User: The target is a Chloroflexota protein with a gamma-glutamylcyclotransferase AIG2-like domain. Its sequence is: MADQLPVFIYGTLLRGEPYHDRLAAVAAEIQDAVMPGAVLHNLGPFPMLRPGTGRVVGELVWLHSEVDEMALAELDTIEGVRRALYHRERRPVLLTGCGPLLEAWVYVGSEAIAEQYPVIPNGDWRQR

The starting design is a 64-residue minibinder: SREEKRALVRILRNLARKKGLEGAFRERIDRLQRLVERGASDEEVERVVAQIDNGIRAKAAAQQ

Co-folded model of the target and the binder:
């Protein structure tokens, strides 16, 4: 049985954001979600997520691919050159803010870069 | 996009400056900027960005 984790997105791929169409072509399902234990930094054209004492508002996405390897390869392509400054981790996420915790893939940036840029206080890229 | 690539150049330059390494990496970052402005491929830009980022962090750690 294939075991695909969803991906937590929090930036320019969100519904209503400029690059969402890249994701929409391959997304099977998208639901609102919140990642606890994280903070979001505003780098200008895009955000960077770091572990921390806040929460980040975003979306969980299930891709059409049946296995993680293919889904992650698709996502890496969709992220483009920005992925050079990020790594992928598995982290817990809450559907709609009060559901059970689900494990999800998320792109996380380095502390050295993120600390140079302001935190988005409400953790919500679309409300920045 | 080229706008995103330009942002990566700015991020690396700021990182080098913060670590006191702007002189050591200026030529490499300037070359990356020229690659971006000449329309270098996503793959080439990504590779060079990663090389510069890793280099800055390694050199900063050695100076500690």
């Amino acid at each position: 049985m294939a075991d695909q984790l969803p991906v937590f997105i929090y930036g320019t791929l969100l519904r209503g954001e400029p690059y969402h169409d890249r994701l929409a072509a391959v997304a099977a399902e998208i639901q609102d979600a919140v990642m606890p234990g994280a903070v979001l930094h505003n780098l200008g054209p895009f955000p960077m997520l770091r572990p921390g004492t806040g929460r980040v508002v975003g979306e969980l996405v299930w891709l059409h691919s049946e296995v993680d390897e293919m889904a992650l390869a698709e996502l890496d392509t969709i992220e483009g050159v920005r992925r050079a400054l990020y790594h992928r981790e598995r982290r817990p996420v809450l559907l709609t803010g009060c559901g059970p915790l689900l494990e999800a893939w998320v792109y996380v940036g380095s502390e050295a870069i993120a600390e140079q840029y302001p935190v988005i206080p409400n953790g919500d890229w679309r409300q920045r | 996009s080229r706008e995103e690539k330009r942002a990566l150049v700015r991020i690396l330059r700021n990182l080098a400056r913060k670590k006191g390494l702007e002189g050591a990496f200026r030529e490499r970052i300037d070359r990356l900027q020229r690659l971006v402005e000449r329309g270098a491929s996503d793959e080439e830009v990504e590779r060079v960005v990663a090389q510069i980022d890793n280099g800055i962090r390694a050199k900063a750690a050695a100076q500690q």

Where does it sit?

Advisor: It covers a hydrophobic patch formed by target L43, P45, F46, V81, A84, L85, A112 and I113, with Y19, R82, R83, E115, Q116 and Y117 around it. The binder mainly uses helices 1 and 3. All structures and outcomes here are computed rather than measured, with each effect judged by comparing predicted interfaces.

User: Binder E4 touches target Y19 and forms a salt bridge with R82, while binder K19 grazes target A112. How does the E4D, K19M mutant compare with the start?

Advisor: It is predicted to bind more weakly, so the start remains the working design. No reliable pose emerges. A shorter aspartate may reach target R82 less easily, but either swap could be responsible.

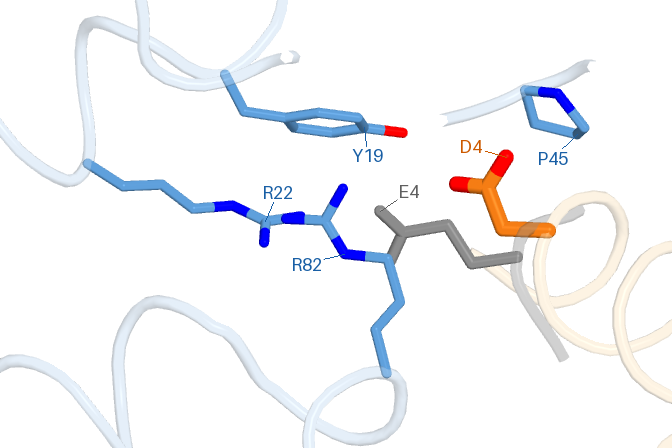
E4D laid onto the earlier pose, with the old side chain gray, the new one orange, and target Y19, R22, P45 and R82 blue. In every panel, a dashed line is a polar contact in that particular model; some don't hold up in repeat predictions, and the text doesn't count them.

User: Binder R10 brushes target P45, and binder I11 rests against target L43, F46, L85 and I113. Does R10V with I11V bind more tightly or more loosely?

Advisor: More loosely, the prediction says, and both are dropped. The mutant's placement is uncertain. Valine may underfill the hydrophobic space at position 11, though R10V could also contribute.

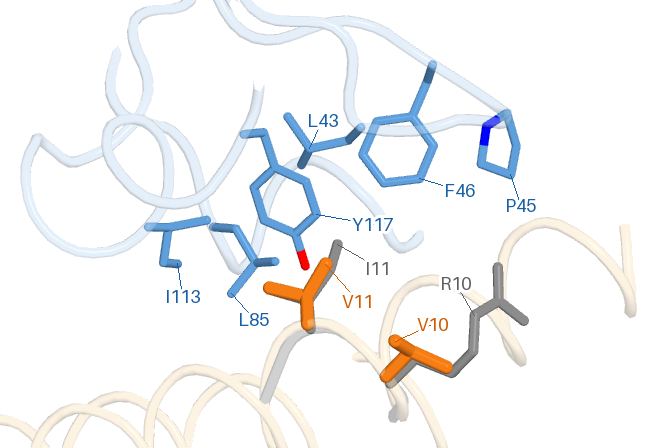
I11V and R10V near target L43, P45, F46, L85, I113 and Y117.

User: How does K19Y, at the helix 1 position that grazes target A112, change affinity?

Advisor: It probably raises it, as modelled, and joins the working design. The tyrosine still only skims target A112, but binder K18 now leans on that alanine, and binder S1 gains a backbone hydrogen bond to target Y19. The benefit may be indirect.

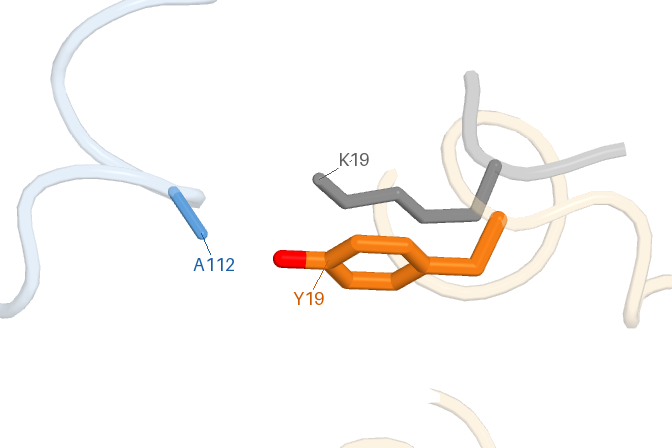
K19Y beside target A112.

User: Binder S1 hydrogen-bonds to target Y19. On helix 3, binder E46 touches target V81 and forms a salt bridge with R83. Would S1N with E46R be an upgrade?

Advisor: Yes, a predicted upgrade, and both carry forward. Binder N1 keeps the hydrogen bonds, and R46 still touches target V81 and R83. Binder A7 gains target F46, while binder L8 loses target R82. The contacts don't explain the gain, since a salt bridge gives way to neighboring positive charges.

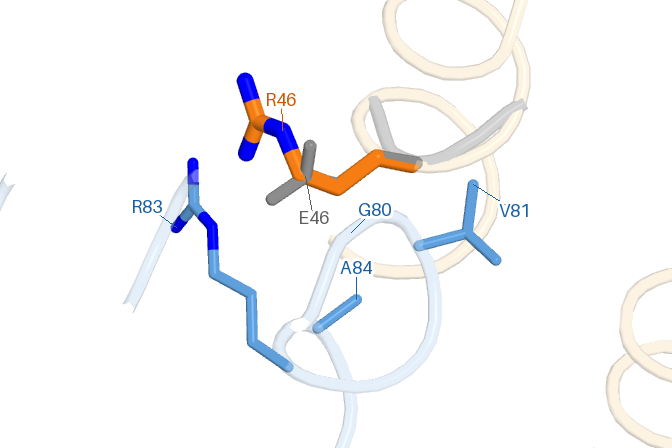
E46R near target G80, V81, R83 and A84.

User: Binder D53, on helix 3, lies against target L85. Is D53F predicted to strengthen or weaken binding?

Advisor: To weaken it greatly, so the working design stays. The mutant has no dependable pose. A ring would seem to suit a leucine neighbor, but this version of the binder may not accommodate its bulk.

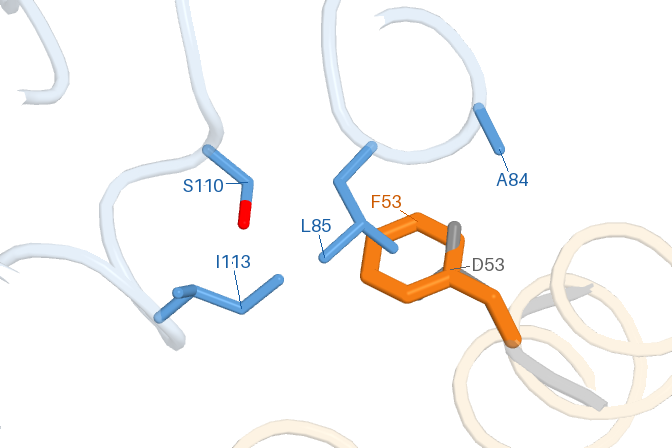
D53F laid onto the earlier pose, near target A84, L85, S110 and I113.

User: Binder R10 now just brushes target Y117. How does R10E bind compared with the working design?

Advisor: About equally well in the prediction, and it is not kept. E10 also brushes target Y117, while binder A7 loses target F46. Tolerance of a charge reversal suggests that position 10 is peripheral.

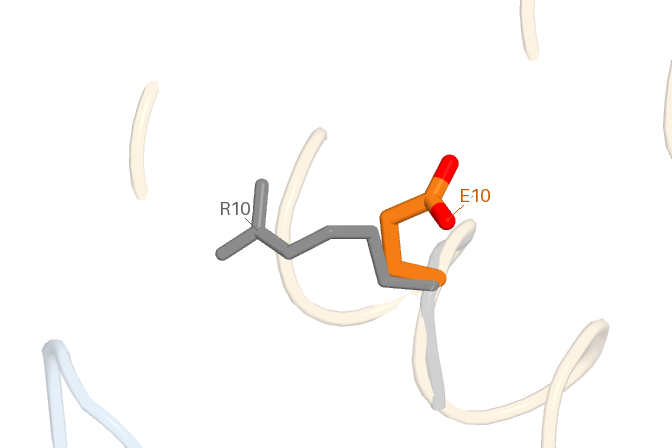
R10E, with no target residue close enough to be drawn.

User: Binder R46 touches target V81 and R83, and binder D53 touches target L85. Does R46E with D53F bind more tightly or more loosely?

Advisor: Far more tightly, as computed, and this becomes the working design. Binder F53 nestles among target A84, L85, S110 and I113, while binder E46 meets target G80 and V81 without regaining its salt bridge. On helix 1, E4 now hydrogen-bonds to target Y19 and touches V81, L8 regains target R82, and A7 and I11 lose target F46 and L85 respectively.

The ring plausibly buries hydrophobic surface. Yet D53F fares badly alongside R46, so its value appears to depend on position 46, perhaps because removing repulsion from target R83 lets helix 3 settle.

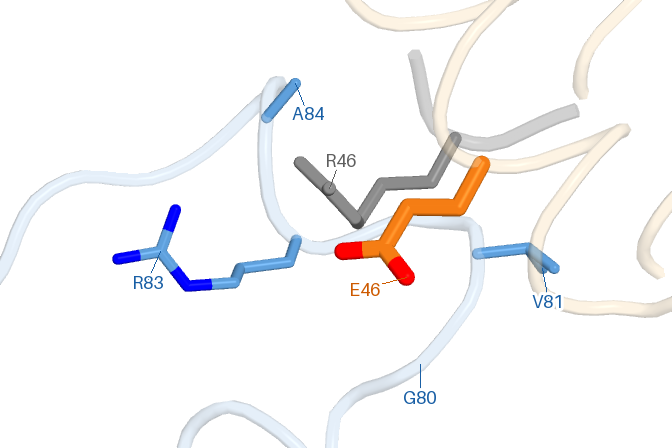
R46E near target G80, V81, R83 and A84.

User: Binder I11 now contacts target L43, F46, I113 and Y117, and binder L15 covers target A112 and I113. How does I11L with L15V change affinity?

Advisor: It is expected to lower it sharply, and neither is kept. No convincing bound arrangement appears. Both swaps preserve hydrophobicity, so shape probably matters at one or both positions.

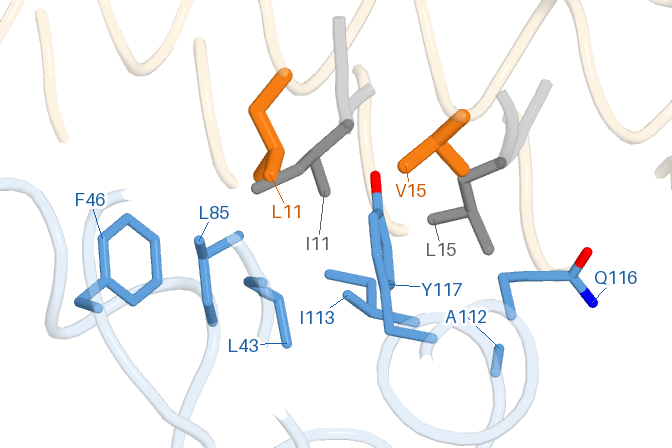
I11L and L15V amid target L43, F46, L85, A112, I113, Q116 and Y117.

User: Binder E4 hydrogen-bonds to target Y19, touches F46 and V81, and pairs with R82. Would E4V be an upgrade?

Advisor: No, more of a wash for predicted binding, so E4 stays. Valine rests against target Y19 and F46. That nonpolar contact may offset the lost polar bonds, or those bonds may be worth little near solvent.

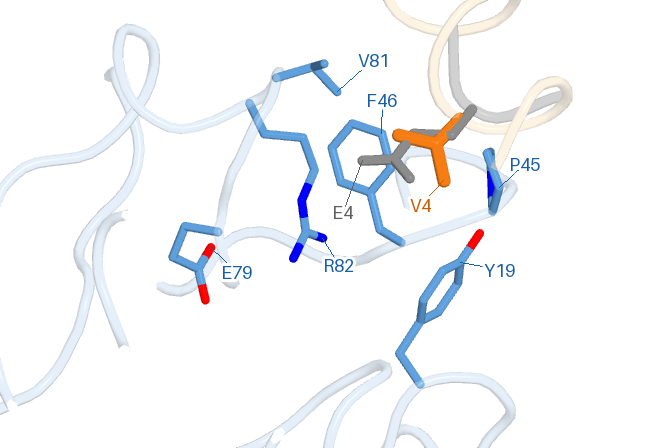
E4V near target Y19, P45, F46, E79, V81 and R82.

User: Binder A7 sits on target P45, and binder L8 on target F46, V81 and R82. Does A7E with L8E strengthen or weaken binding?

Advisor: It is predicted to weaken it severely, and the pair is discarded. The binder cannot be placed with confidence. Burying carboxylates against nonpolar surface is probably costly, though the two effects aren't separated.

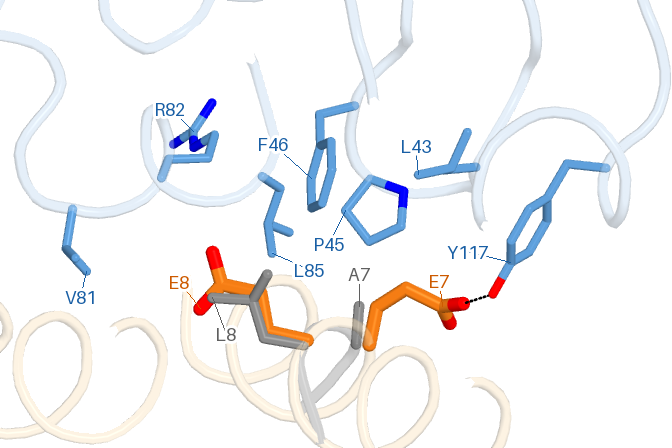
L8E and A7E near target L43, P45, F46, V81, R82, L85 and Y117.

User: Binder L12, on helix 1, has no consistent target contact, and A50, on helix 3, skims target A84. How does the L12M, A50Q mutant compare?

Advisor: It is modelled as binding more weakly and is set aside. Binder M12 grazes target L85 and I113, Q50 presses on target A84, and E46 loses target G80. The longer side chains may nudge the helices away from a better fit.

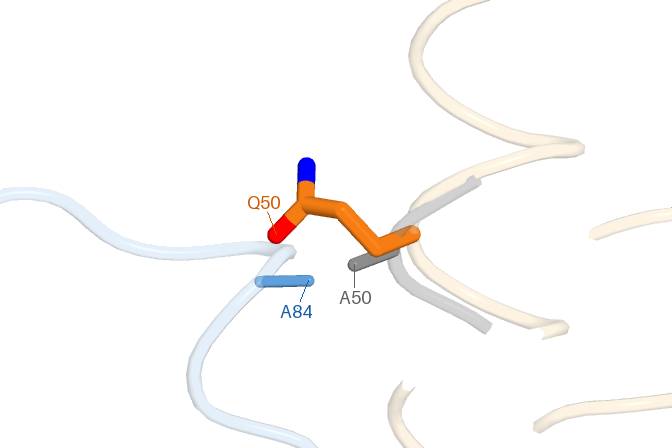
A50Q beside target A84.

User: Binder I11 touches target L43, F46, I113 and Y117, and binder Y19 now rests on target A112. Is I11V with Y19L tighter or looser?

Advisor: Much looser by prediction, so both are dropped. V11 keeps target I113 and Y117 but loses L43 and F46, and L19 makes no lasting contact. Binder N14 also loses its backbone hydrogen bond to target Q116, and binder K18 leaves target A112. Both mutants containing I11V do worse, which suggests valine is too small, but neither isolates it.

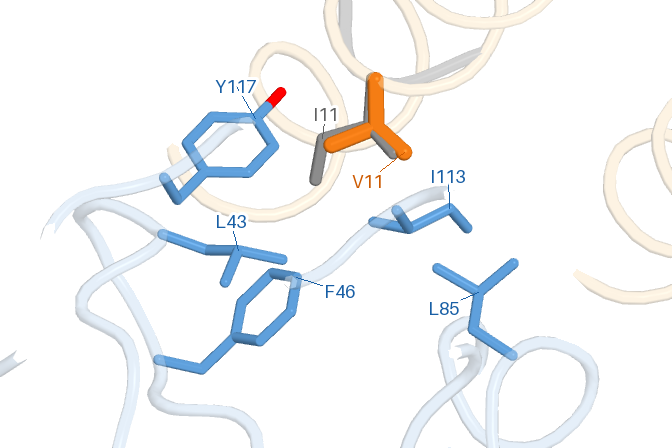
I11V among target L43, F46, L85, I113 and Y117.

User: Binder L15 lies over target A112 and I113. What does L15A alone do to affinity?

Advisor: It probably lowers it greatly, as computed, and L15 stays. Alanine loses both contacts and only brushes target Q116. Binder N14 loses its bond to target Q116, while binder K18 trades packing against target A112 for a hydrogen bond to its backbone. Leucine's bulk likely anchors this end of helix 1.

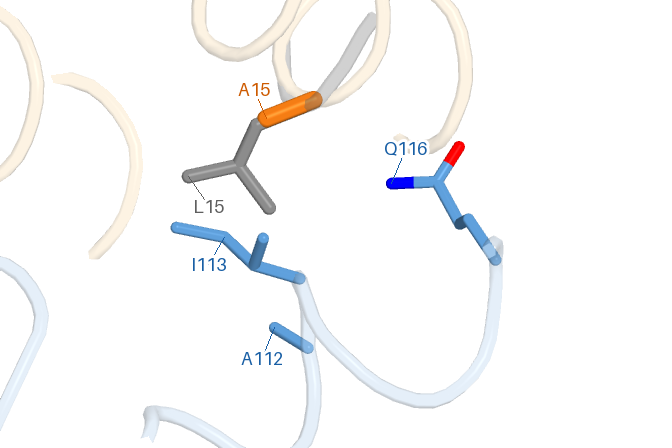
L15A near target A112, I113 and Q116.

User: Suppose binder L8, on target F46, V81 and R82, and binder L15, on target A112 and I113, both become isoleucine. Is L8I with L15I an upgrade?

Advisor: No, a predicted downgrade, and it is not adopted. Both keep their partners, and binder I8 and I11 reach target L85. However, binder E46 shifts from target G80 to R83, E4 loses target V81, and N14 loses its bond to target Q116. Branching nearer the backbone may alter how the helix sits.

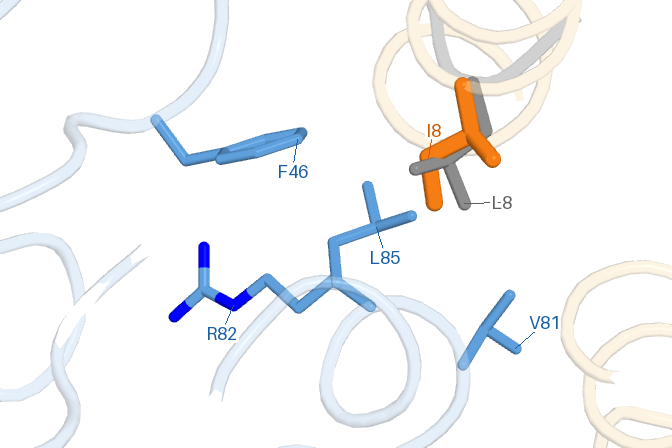
L8I near target F46, V81, R82 and L85.

User: Binder E4 bonds with target Y19 and R82, and binder E46 touches target G80 and V81. Does E4L with E46Q strengthen or weaken binding?

Advisor: Neither; predicted binding stays about the same, and the working design is unchanged. L4 lies against target Y19 and F46, and Q46 keeps target G80 and V81. Neither position appears to require a negative charge.

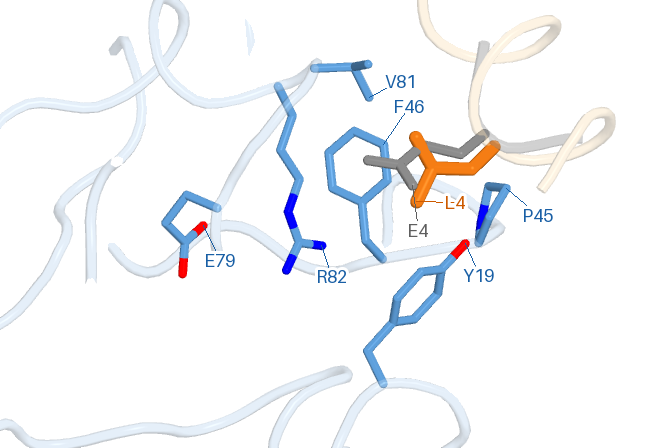
E4L near target Y19, P45, F46, E79, V81 and R82.

User: Binder I11 and L15 together cover target L43, F46, A112, I113 and Y117. How does the I11M, L15F mutant compare?

Advisor: It is predicted to bind far more weakly and is not kept. With no trustworthy pose the cause is uncertain, but a flexible methionine or a bulky ring may spoil a close fit.

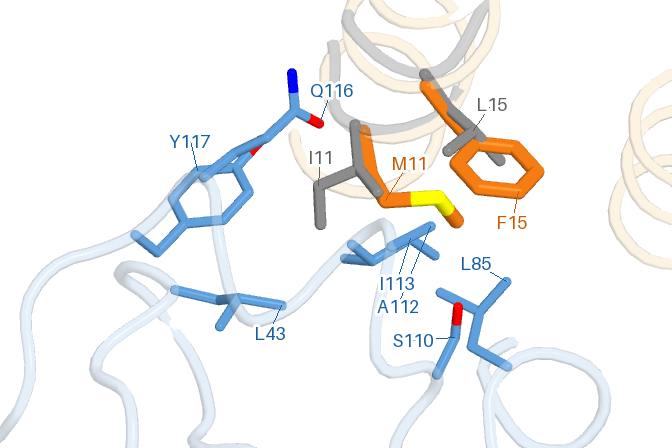
I11M and L15F laid onto the earlier pose, near target L43, L85, S110, A112, I113, Q116 and Y117.

User: Which design is best overall?

Advisor: The one carrying S1N, K19Y and D53F, with position 46 back at glutamate. Its interface is confidently modelled, and its predicted binding is far better than the start's. Its sequence is: NREEKRALVRILRNLARKYGLEGAFRERIDRLQRLVERGASDEEVERVVAQIFNGIRAKAAAQQ

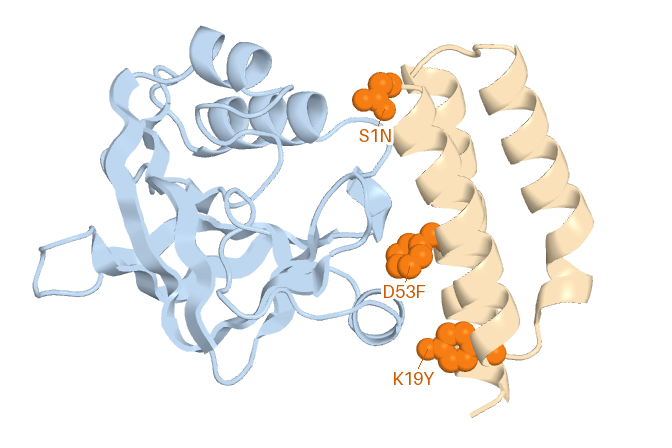
The final complex, with the target pale blue, the binder pale orange, and the side chains changed by S1N, K19Y and D53F as orange spheres.

User: What does this target want from a binder?

Advisor: The predictions favor a closely fitted hydrophobic face on helix 1: A7 on target P45, L8 on target F46 and V81, I11 among target L43, F46, I113 and Y117, and L15 on target A112 and I113. Of these, only L15 is tested alone. Binder N14 and K18 add polar contacts along target E115 to Y117, and tyrosine is favored over lysine at binder position 19.

On helix 3, they favor F53 against target A84, L85, S110 and I113, accompanied by glutamate or glutamine at binder position 46. Binder position 4 accepts glutamate, valine or leucine, and position 10 tolerates either charge.

They argue against pairing binder F53 with R46, placing acids at both 7 and 8, lengthening 12 and 50 together, or resizing and rebranching the side chains at 8, 11 and 15, even when the replacements are hydrophobic.